# Single substitutions in a minibinder against a Nitrospirota thermonuclease family protein

Target, a thermonuclease family protein from Nitrospirota: MNPKIVHTLLSLVLPLTLCFPWNSHAADFSGPVVSVLDGDTLEVLHNQRPERIRLSGIDCPEKRQAYGQKAKHAASDLAFGKEVTVQTYSHDKYKRTIGDVILPDGMNLNQELVKQGWCWWYRKYAPGDTVLEGLERDAREGRKGLWADPQPVPPWDYRRSRRTRNPMR

Starting design, a 76-residue minibinder: SKLLKSEKAAIMKRVIAMVKKYLAQLEEKARAAGGNISEDEKEKPAELREYVAELEEEYRDIMAKIAAGDNKPDDD

Predicted complex (target, then binder):
Amino acid sequence: MNPKIVHTLLSLVLPLTLCFPWNSHAADFSGPVVSVLDGDTLEVLHNQRPERIRLSGIDCPEKRQAYGQKAKHAASDLAFGKEVTVQTYSHDKYKRTIGDVILPDGMNLNQELVKQGWCWWYRKYAPGDTVLEGLERDAREGRKGLWADPQPVPPWDYRRSRRTRNPMR
Amino acid sequence: SKLLKSEKAAIMKRVIAMVKKYLAQLEEKARAAGGNISEDEKEKPAELREYVAELEEEYRDIMAKIAAGDNKPDDD
Repeated sequence: MNPKIVHTLLSLVLPLTLCFPWNSHAADFSGPVVSVLDGDTLEVLHNQRPERIRLSGIDCPEKRQAYGQKAKHAASDLAFGKEVTVQTYSHDKYKRTIGDVILPDGMNLNQELVKQGWCWWYRKYAPGDTVLEGLERDAREGRKGLWADPQPVPPWDYRRSRRTRNPMR
Repeated sequence: SKLLKSEKAAIMKRVIAMVKKYLAQLEEKARAAGGNISEDEKEKPAELREYVAELEEEYRDIMAKIAAGDNKPDDD
């Protein structure tokens, strides 16, 4: 639980109603965003140590891809330096925490980036996420962000084309 | 891009201070351990020094624009 609860006037409350699992701290944590590496990757201080967070269910243009710097800037404007809550879902083999980032006003950063048209719903890793699907559809119909491009390239296709090409140029 | 340059600069100053504090803690841990630290712990201070230098350069650039009378949000 949040350490700030320890400082409340505890002498007035019966402890029988306070049965919470000690593992709740392992699933979620809060801290300031100290780095935004690209649109879907940032670092949040956890126990005084930067922890790398990969935003769950979305895929943003790569740093050198069209709109990659704009996606990074959008994520930075929304989150850089703010105290956020990381809702942890899993960890990948590169020691990144996969999760949602909740801003101080309750806004879900993952969803907001798709809503503004900076990032894609990542169907491969978030199949059936109707919220992300609808947000992407609305952004596309409104031609927001990257959807102003008549032929936007998804990041997974961009990555595939870079792997199958010999970059002679 | 919604933040005034002065607001972005204030945020950057706070983040720089937090990263420097963490860097100092890592440097002290390395001194206290006499080099008996993981490979990630050996590489991290150098990465953070470079990151701090990048943040400080960006901060100086924003402050120069503010001093020149440009306090508009950054264009993306």

The site on the target includes a nonpolar patch formed by strand residues P32 and V34 and loop residue F80. It also takes in the N47–P50 segment, with its positively charged R49, and a helix bearing K70, H73, S76 and D77. In the starting design, I11, V15, M18 and V19 of binder helix 1 cover the patch, while Y22 lies against target R49 and P50. From binder helix 2, Y51 hydrogen-bonds to the backbone of target V34.

All structures and outcomes are computed rather than measured, with each effect drawn from a comparison of predicted complexes.

## Candidate 1: V15I

Modelled in complex with the target, the V15I variant appears to be a weaker binder than the starting design. V15, in helix 1, sits against target V34 and F80, whereas the isoleucine variant cannot be placed reliably. Isoleucine is only one carbon larger, which suggests a tight space.

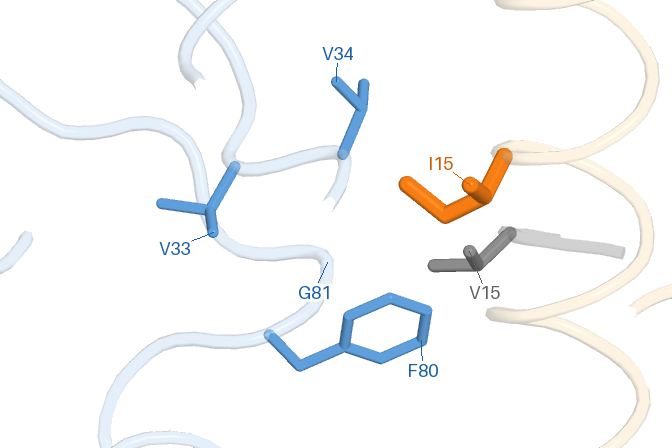
V15I beside target V34 and F80, with the old side chain gray, the new one orange and target residues blue. The close-ups each come from a single predicted structure, whose polar contacts are dashed; some don't hold up in repeat predictions, and the text doesn't count them.

## Candidate 2: Y22M

If Y22M is applied to the binder, predicted binding stays about level. Y22, in helix 1, rests on target R49 and P50; the flexible methionine keeps P50 and exchanges R49 for L45 and Q48. The exchange seems an even one, and the starting design is retained.

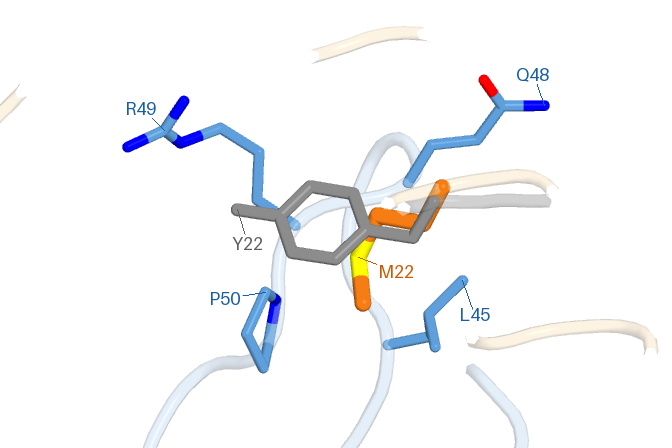
Y22M with target L45, Q48, R49 and P50.

## Candidate 3: D74F

The predicted outcome of D74F for engagement of the target is a large improvement. This position in the binder's C-terminal loop trades a negative charge for an aromatic ring. Neither residue makes a persistent contact with the target here, so the contacts do not explain the gain. D74F is carried forward.

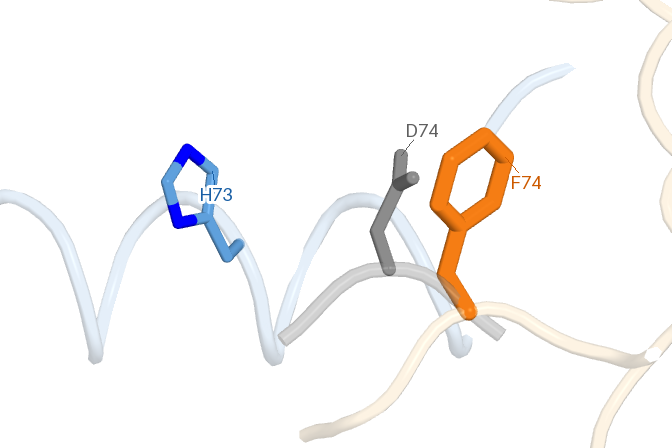
D74F with target H73.

## Candidate 4: Y22V

Y22V is expected to improve binding. The smaller valine lies against target Q48 instead of R49 and P50, and the binder shifts. Binder L3 now meets target D77, and binder K8 hydrogen-bonds to target S76 and touches F80. In exchange, binder I11 leaves target G81, binder M18 leaves target L45, and binder Y51 loses its hydrogen bond to target V34.

A compact side chain may let helix 1 settle in a way that tyrosine and methionine do not. Y22V joins D74F in the best design so far.

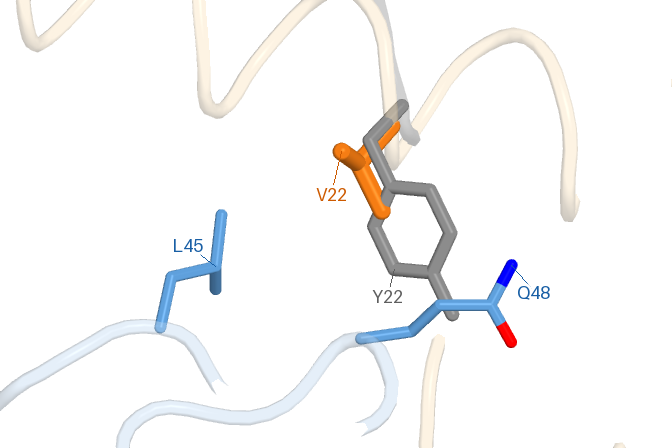
Y22V with target L45 and Q48, the old binder laid onto the new pose.

## Candidate 5: V15A

Against the best design so far, V15A gives much weaker predicted binding. Alanine still touches target F80 but loses V34, and the binder adopts a different pose. Together with V15I, this suggests that the position needs enough bulk to span both target residues, and little more.

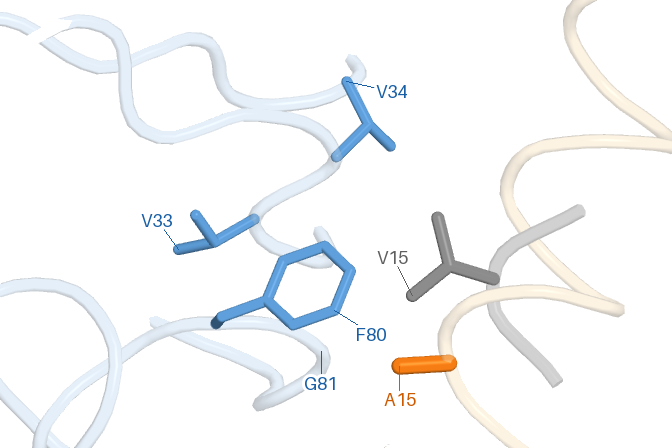
V15A with target V33, V34, F80 and G81.

## Candidate 6: L3M

What L3M does to modelled binding is leave it essentially as it is. Leucine and methionine, in the binder's N-terminal loop, both rest against target D77, and their similar size may make them interchangeable. L3 is retained.

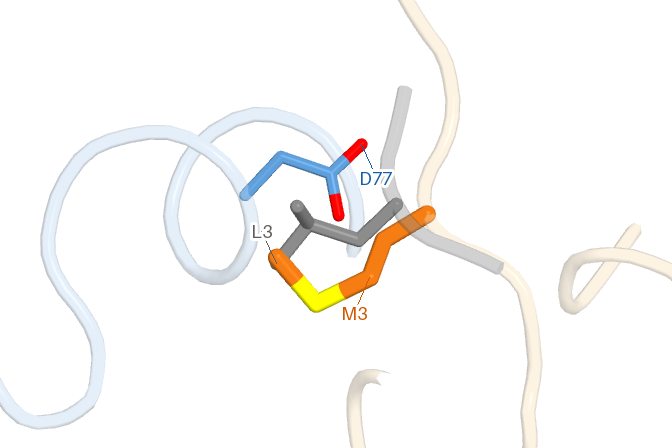
L3M with target D77.

## Candidate 7: K44L

In the modelled complex, the K44L variant seems a far weaker binder. K44, in helix 2, hydrogen-bonds to target Q48 and the backbone of N47, and lies along R49. Leucine keeps only the R49 contact, as its side chain cannot donate hydrogen bonds, and this probably contributes to the decline. Binder K8 also leaves target F80, and the backbone of binder D75 loses its hydrogen bond to target K70.

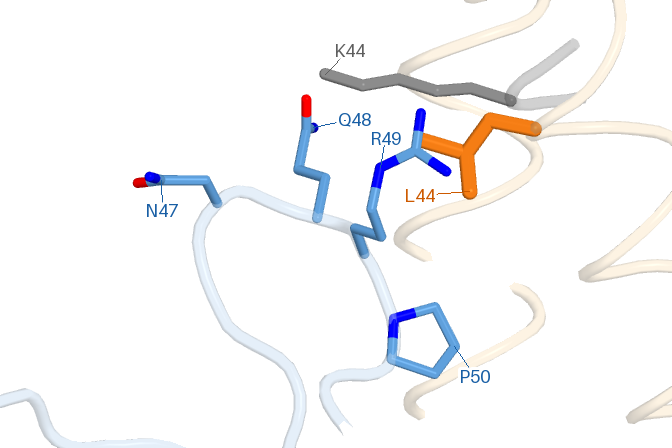
K44L with target N47, Q48, R49 and P50.

## Candidate 8: I11W

With I11W applied, computed binding drops sharply. I11, in helix 1, sits against target F80, but the tryptophan variant has no dependable placement. Its broad indole ring is probably too large for this part of the interface.

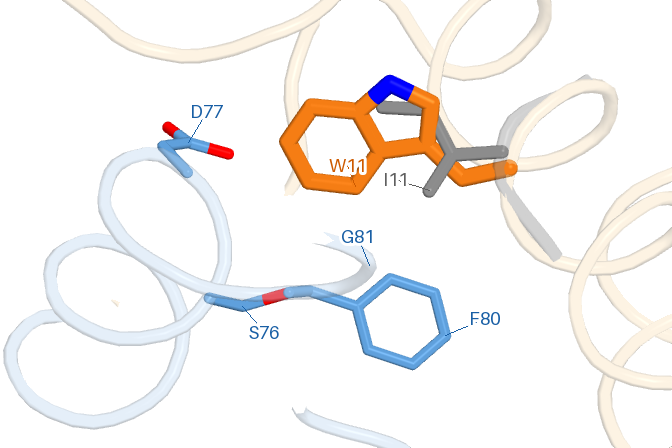
I11W with target S76, D77, F80 and G81, the variant laid onto the earlier design's pose.

## Candidate 9: F74N

For engagement of the target, the predicted outcome of F74N is a large loss. In the best design so far, binder F74 lies against target H73; asparagine replaces this packing with a backbone hydrogen bond. The hydrogen bonds from binder K8 to target S76 and from binder D75 to target K70 disappear. Both aspartate and asparagine fare much worse than phenylalanine, which points to a preference for nonpolar bulk.

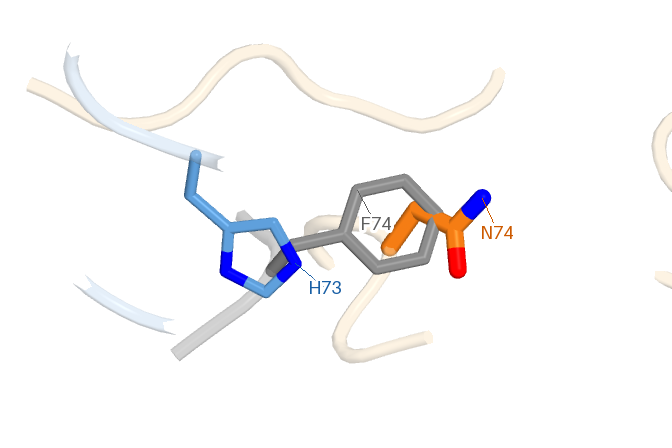
F74N with target H73.

## Candidate 10: L3R

L3R is expected to leave binding about the same. Arginine keeps the contact with target D77 and adds hydrogen bonds to the backbone of S76 and D77, but brings its positive charge near target K82. Binder S1 and D76 gain contacts with target D77 and K70 respectively, while binder K8 and D75 lose their hydrogen bonds. These changes may cancel out, and L3 stays.

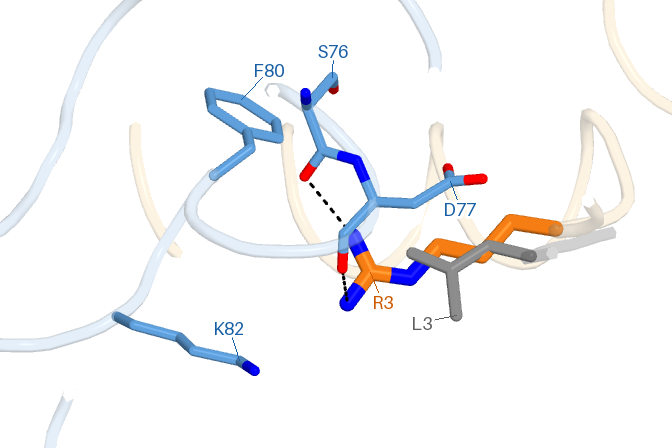
L3R with target S76, D77, F80 and K82.

## Candidate 11: D40Q

Compared with the best design so far, D40Q is predicted to bind far more weakly. D40, in helix 2, forms a salt bridge with target R49, which the neutral glutamine only grazes. Binder Y51 regains its hydrogen bond to target V34, and the bond to target K70 passes from binder D75 to D76. Removing the negative charge near R49 is the likely cost.

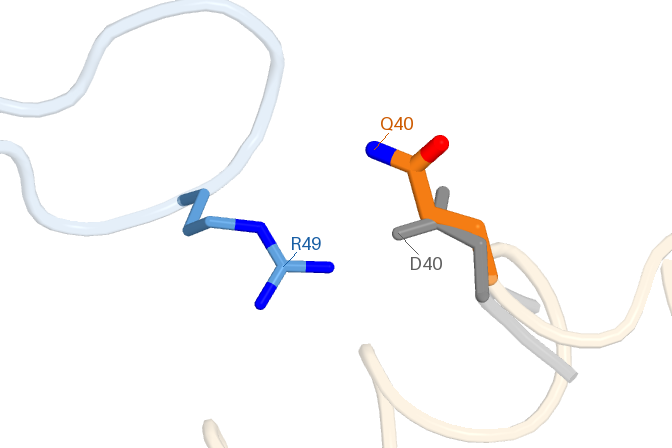
D40Q with target R49.

## Candidate 12: D76L

The computed effect of D76L is to weaken binding. The binder's terminal aspartate only brushes target Q69, K70 and H73, whereas leucine settles against H73, A74 and W118. The binder shifts, and although its Y51 gains contacts with target V34 and S35, its L3 and K8 lose theirs with target D77, S76 and F80. Binder K29 also approaches the like-charged target R49. These costs seem to outweigh the new packing.

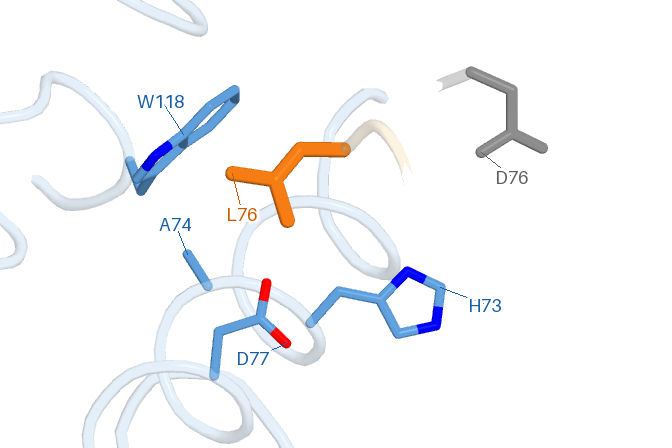
D76L with target H73, A74, D77 and W118, the old binder laid onto the new pose.

## Candidate 13: P45I

The P45I variant, modelled with the target, appears to be a stronger binder. Neither residue holds a lasting contact with the target, so the contacts offer no explanation. Proline lacks the backbone amide hydrogen that a helix uses, and replacing it may steady helix 2, which carries binder D40 and K44. P45I is carried forward.

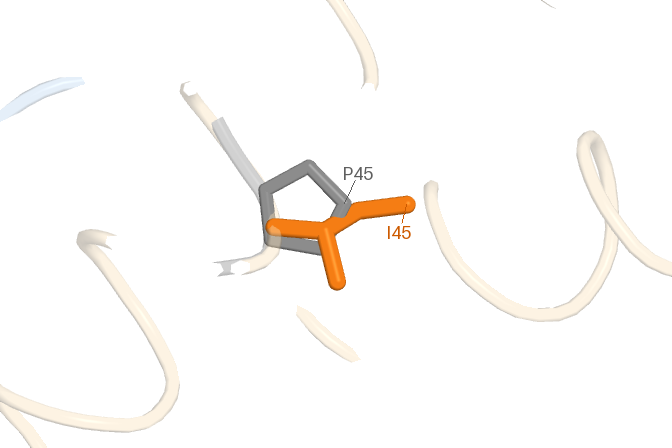
P45I, with no target residue close enough to be drawn.

## Candidate 14: V15F

If V15F is introduced, binding is predicted to fall steeply. Valine spans target V34 and F80, while the phenylalanine variant yields no reliable arrangement of the complex. With alanine, isoleucine and phenylalanine all faring worse, fit seems to matter more here than nonpolar character alone.

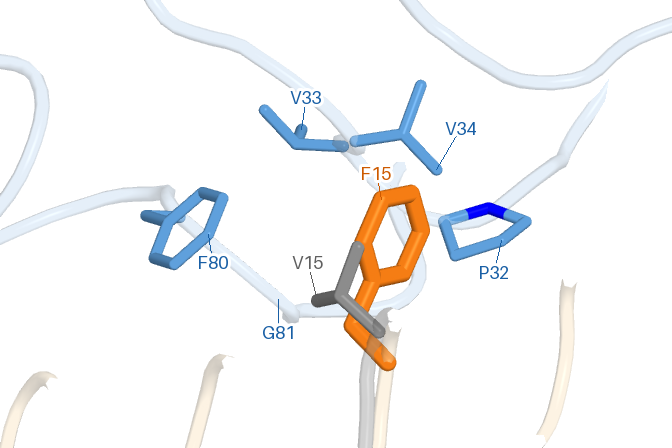
V15F with target P32, V34 and F80, the variant laid onto the earlier design's pose.

## Candidate 15: D40E

The modelled outcome of D40E is no appreciable change in engagement. Like glutamine, glutamate makes only marginal contact with target R49 in place of the salt bridge, but it remains negative. The contrast suggests that charge near R49 matters more than exact pairing. D40 is retained.

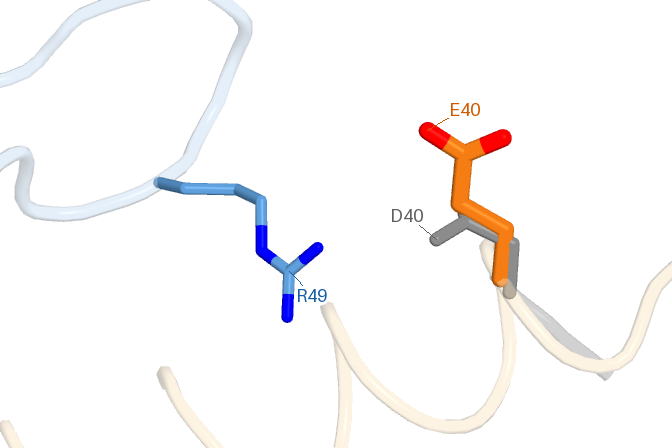
D40E with target R49.

## Candidate 16: L26R

L26R is expected to weaken binding greatly. L26, in helix 1, lies against target Q48, while arginine hardly reaches N47 or Q48. Binder D40 loses its salt bridge, and binder K44 loses its hydrogen bond to target N47 and sits near the like-charged R49. Binder K8 also leaves target F80, although binder Y51 regains its bond to target V34. Lost packing and added positive charge may both contribute.

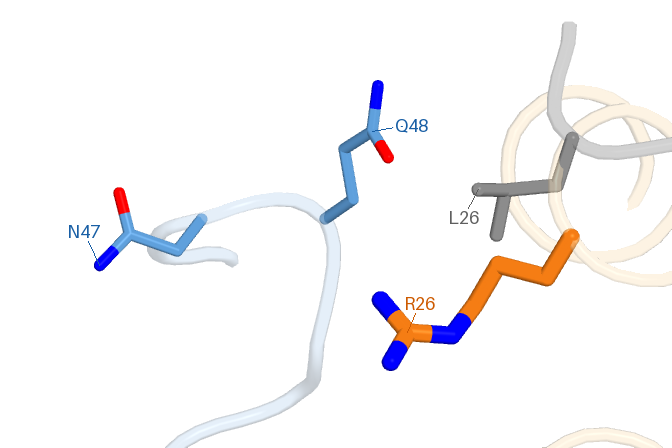
L26R with target N47 and Q48.

## Candidate 17: L3M

Set against the best design so far, which now includes P45I, L3M is about equivalent in predicted binding. Methionine again preserves the contact with target D77, and binder Y51 gains packing against target E43 without evident benefit. L3 is kept.

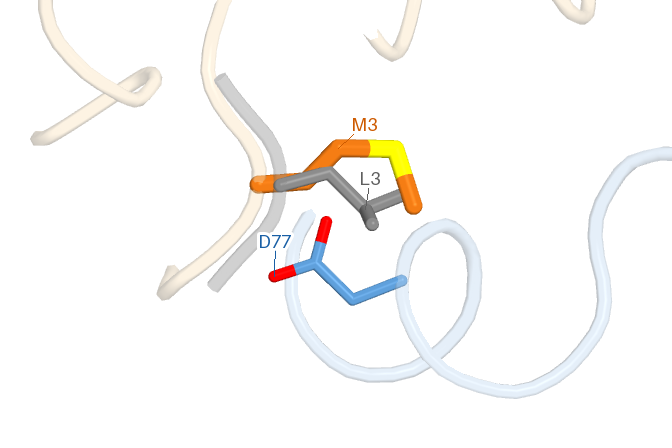
L3M beside target D77.

## Candidate 18: L26S

What L26S does to predicted binding is weaken it severely. The short, polar serine gives up the contact with target Q48, and binder K44 again loses its hydrogen bond to target N47. Serine adds no charge, so the two substitutions at this position together suggest that leucine's packing itself matters.

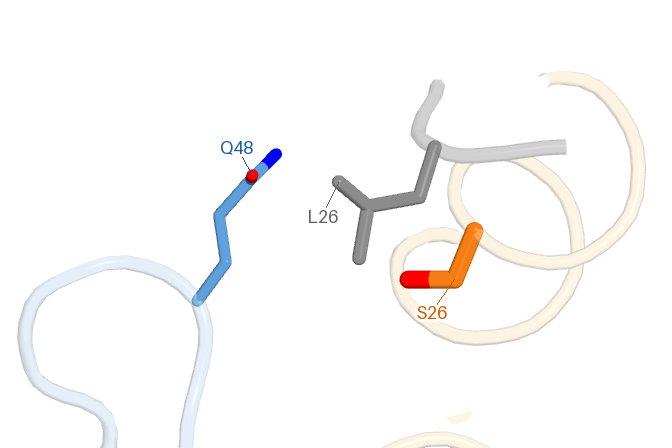
L26S with target Q48.

## The final design

The best design overall is candidate 13, which carries Y22V, P45I and D74F: SKLLKSEKAAIMKRVIAMVKKVLAQLEEKARAAGGNISEDEKEKIAELREYVAELEEEYRDIMAKIAAGDNKPFDD

It is predicted to bind far better than the starting design, and its interface is modelled with confidence.

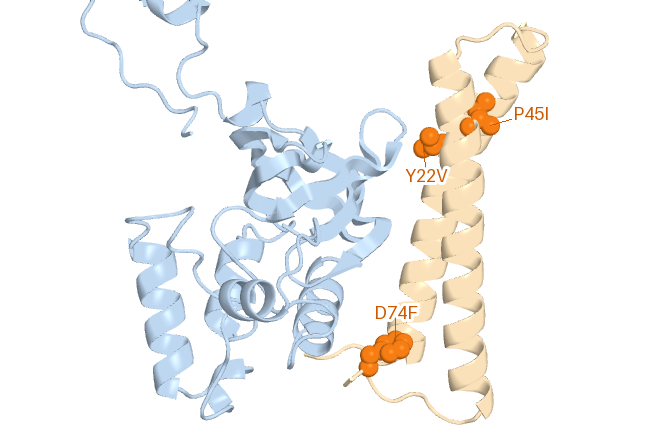
The final complex, with the target pale blue, the binder pale orange and the side chains that differ from the start as orange spheres.

## What this target wants from a binder

The predictions favor a closely fitted nonpolar face over target P32, V34 and F80, supplied by binder I11, M12, V15, M18 and V19. Valine is the best of the residues tried at position 15, and isoleucine is much preferred to tryptophan at 11. Binder L48 and Y51 extend this surface to target P50, and binder K8 hydrogen-bonds to target S76.

Around target N47, Q48 and R49, the favored binder has a compact valine at 22, leucine at 26, a hydrogen-bonding lysine at 44 and an acidic residue at 40. Binder E47 also pairs with target R49, though it is not varied. Elsewhere in the binder, phenylalanine is favored at 74, beside target H73, and isoleucine over proline at 45, while position 3 accepts leucine, methionine or arginine.

The predictions argue against resizing binder V15, placing a bulky ring at 11, neutralizing 40, removing the hydrogen-bond donor at 44, or putting polar residues at 26 or 74. They also disfavor leucine at 76, where added local packing comes with lost contacts at the binder's N-terminal end.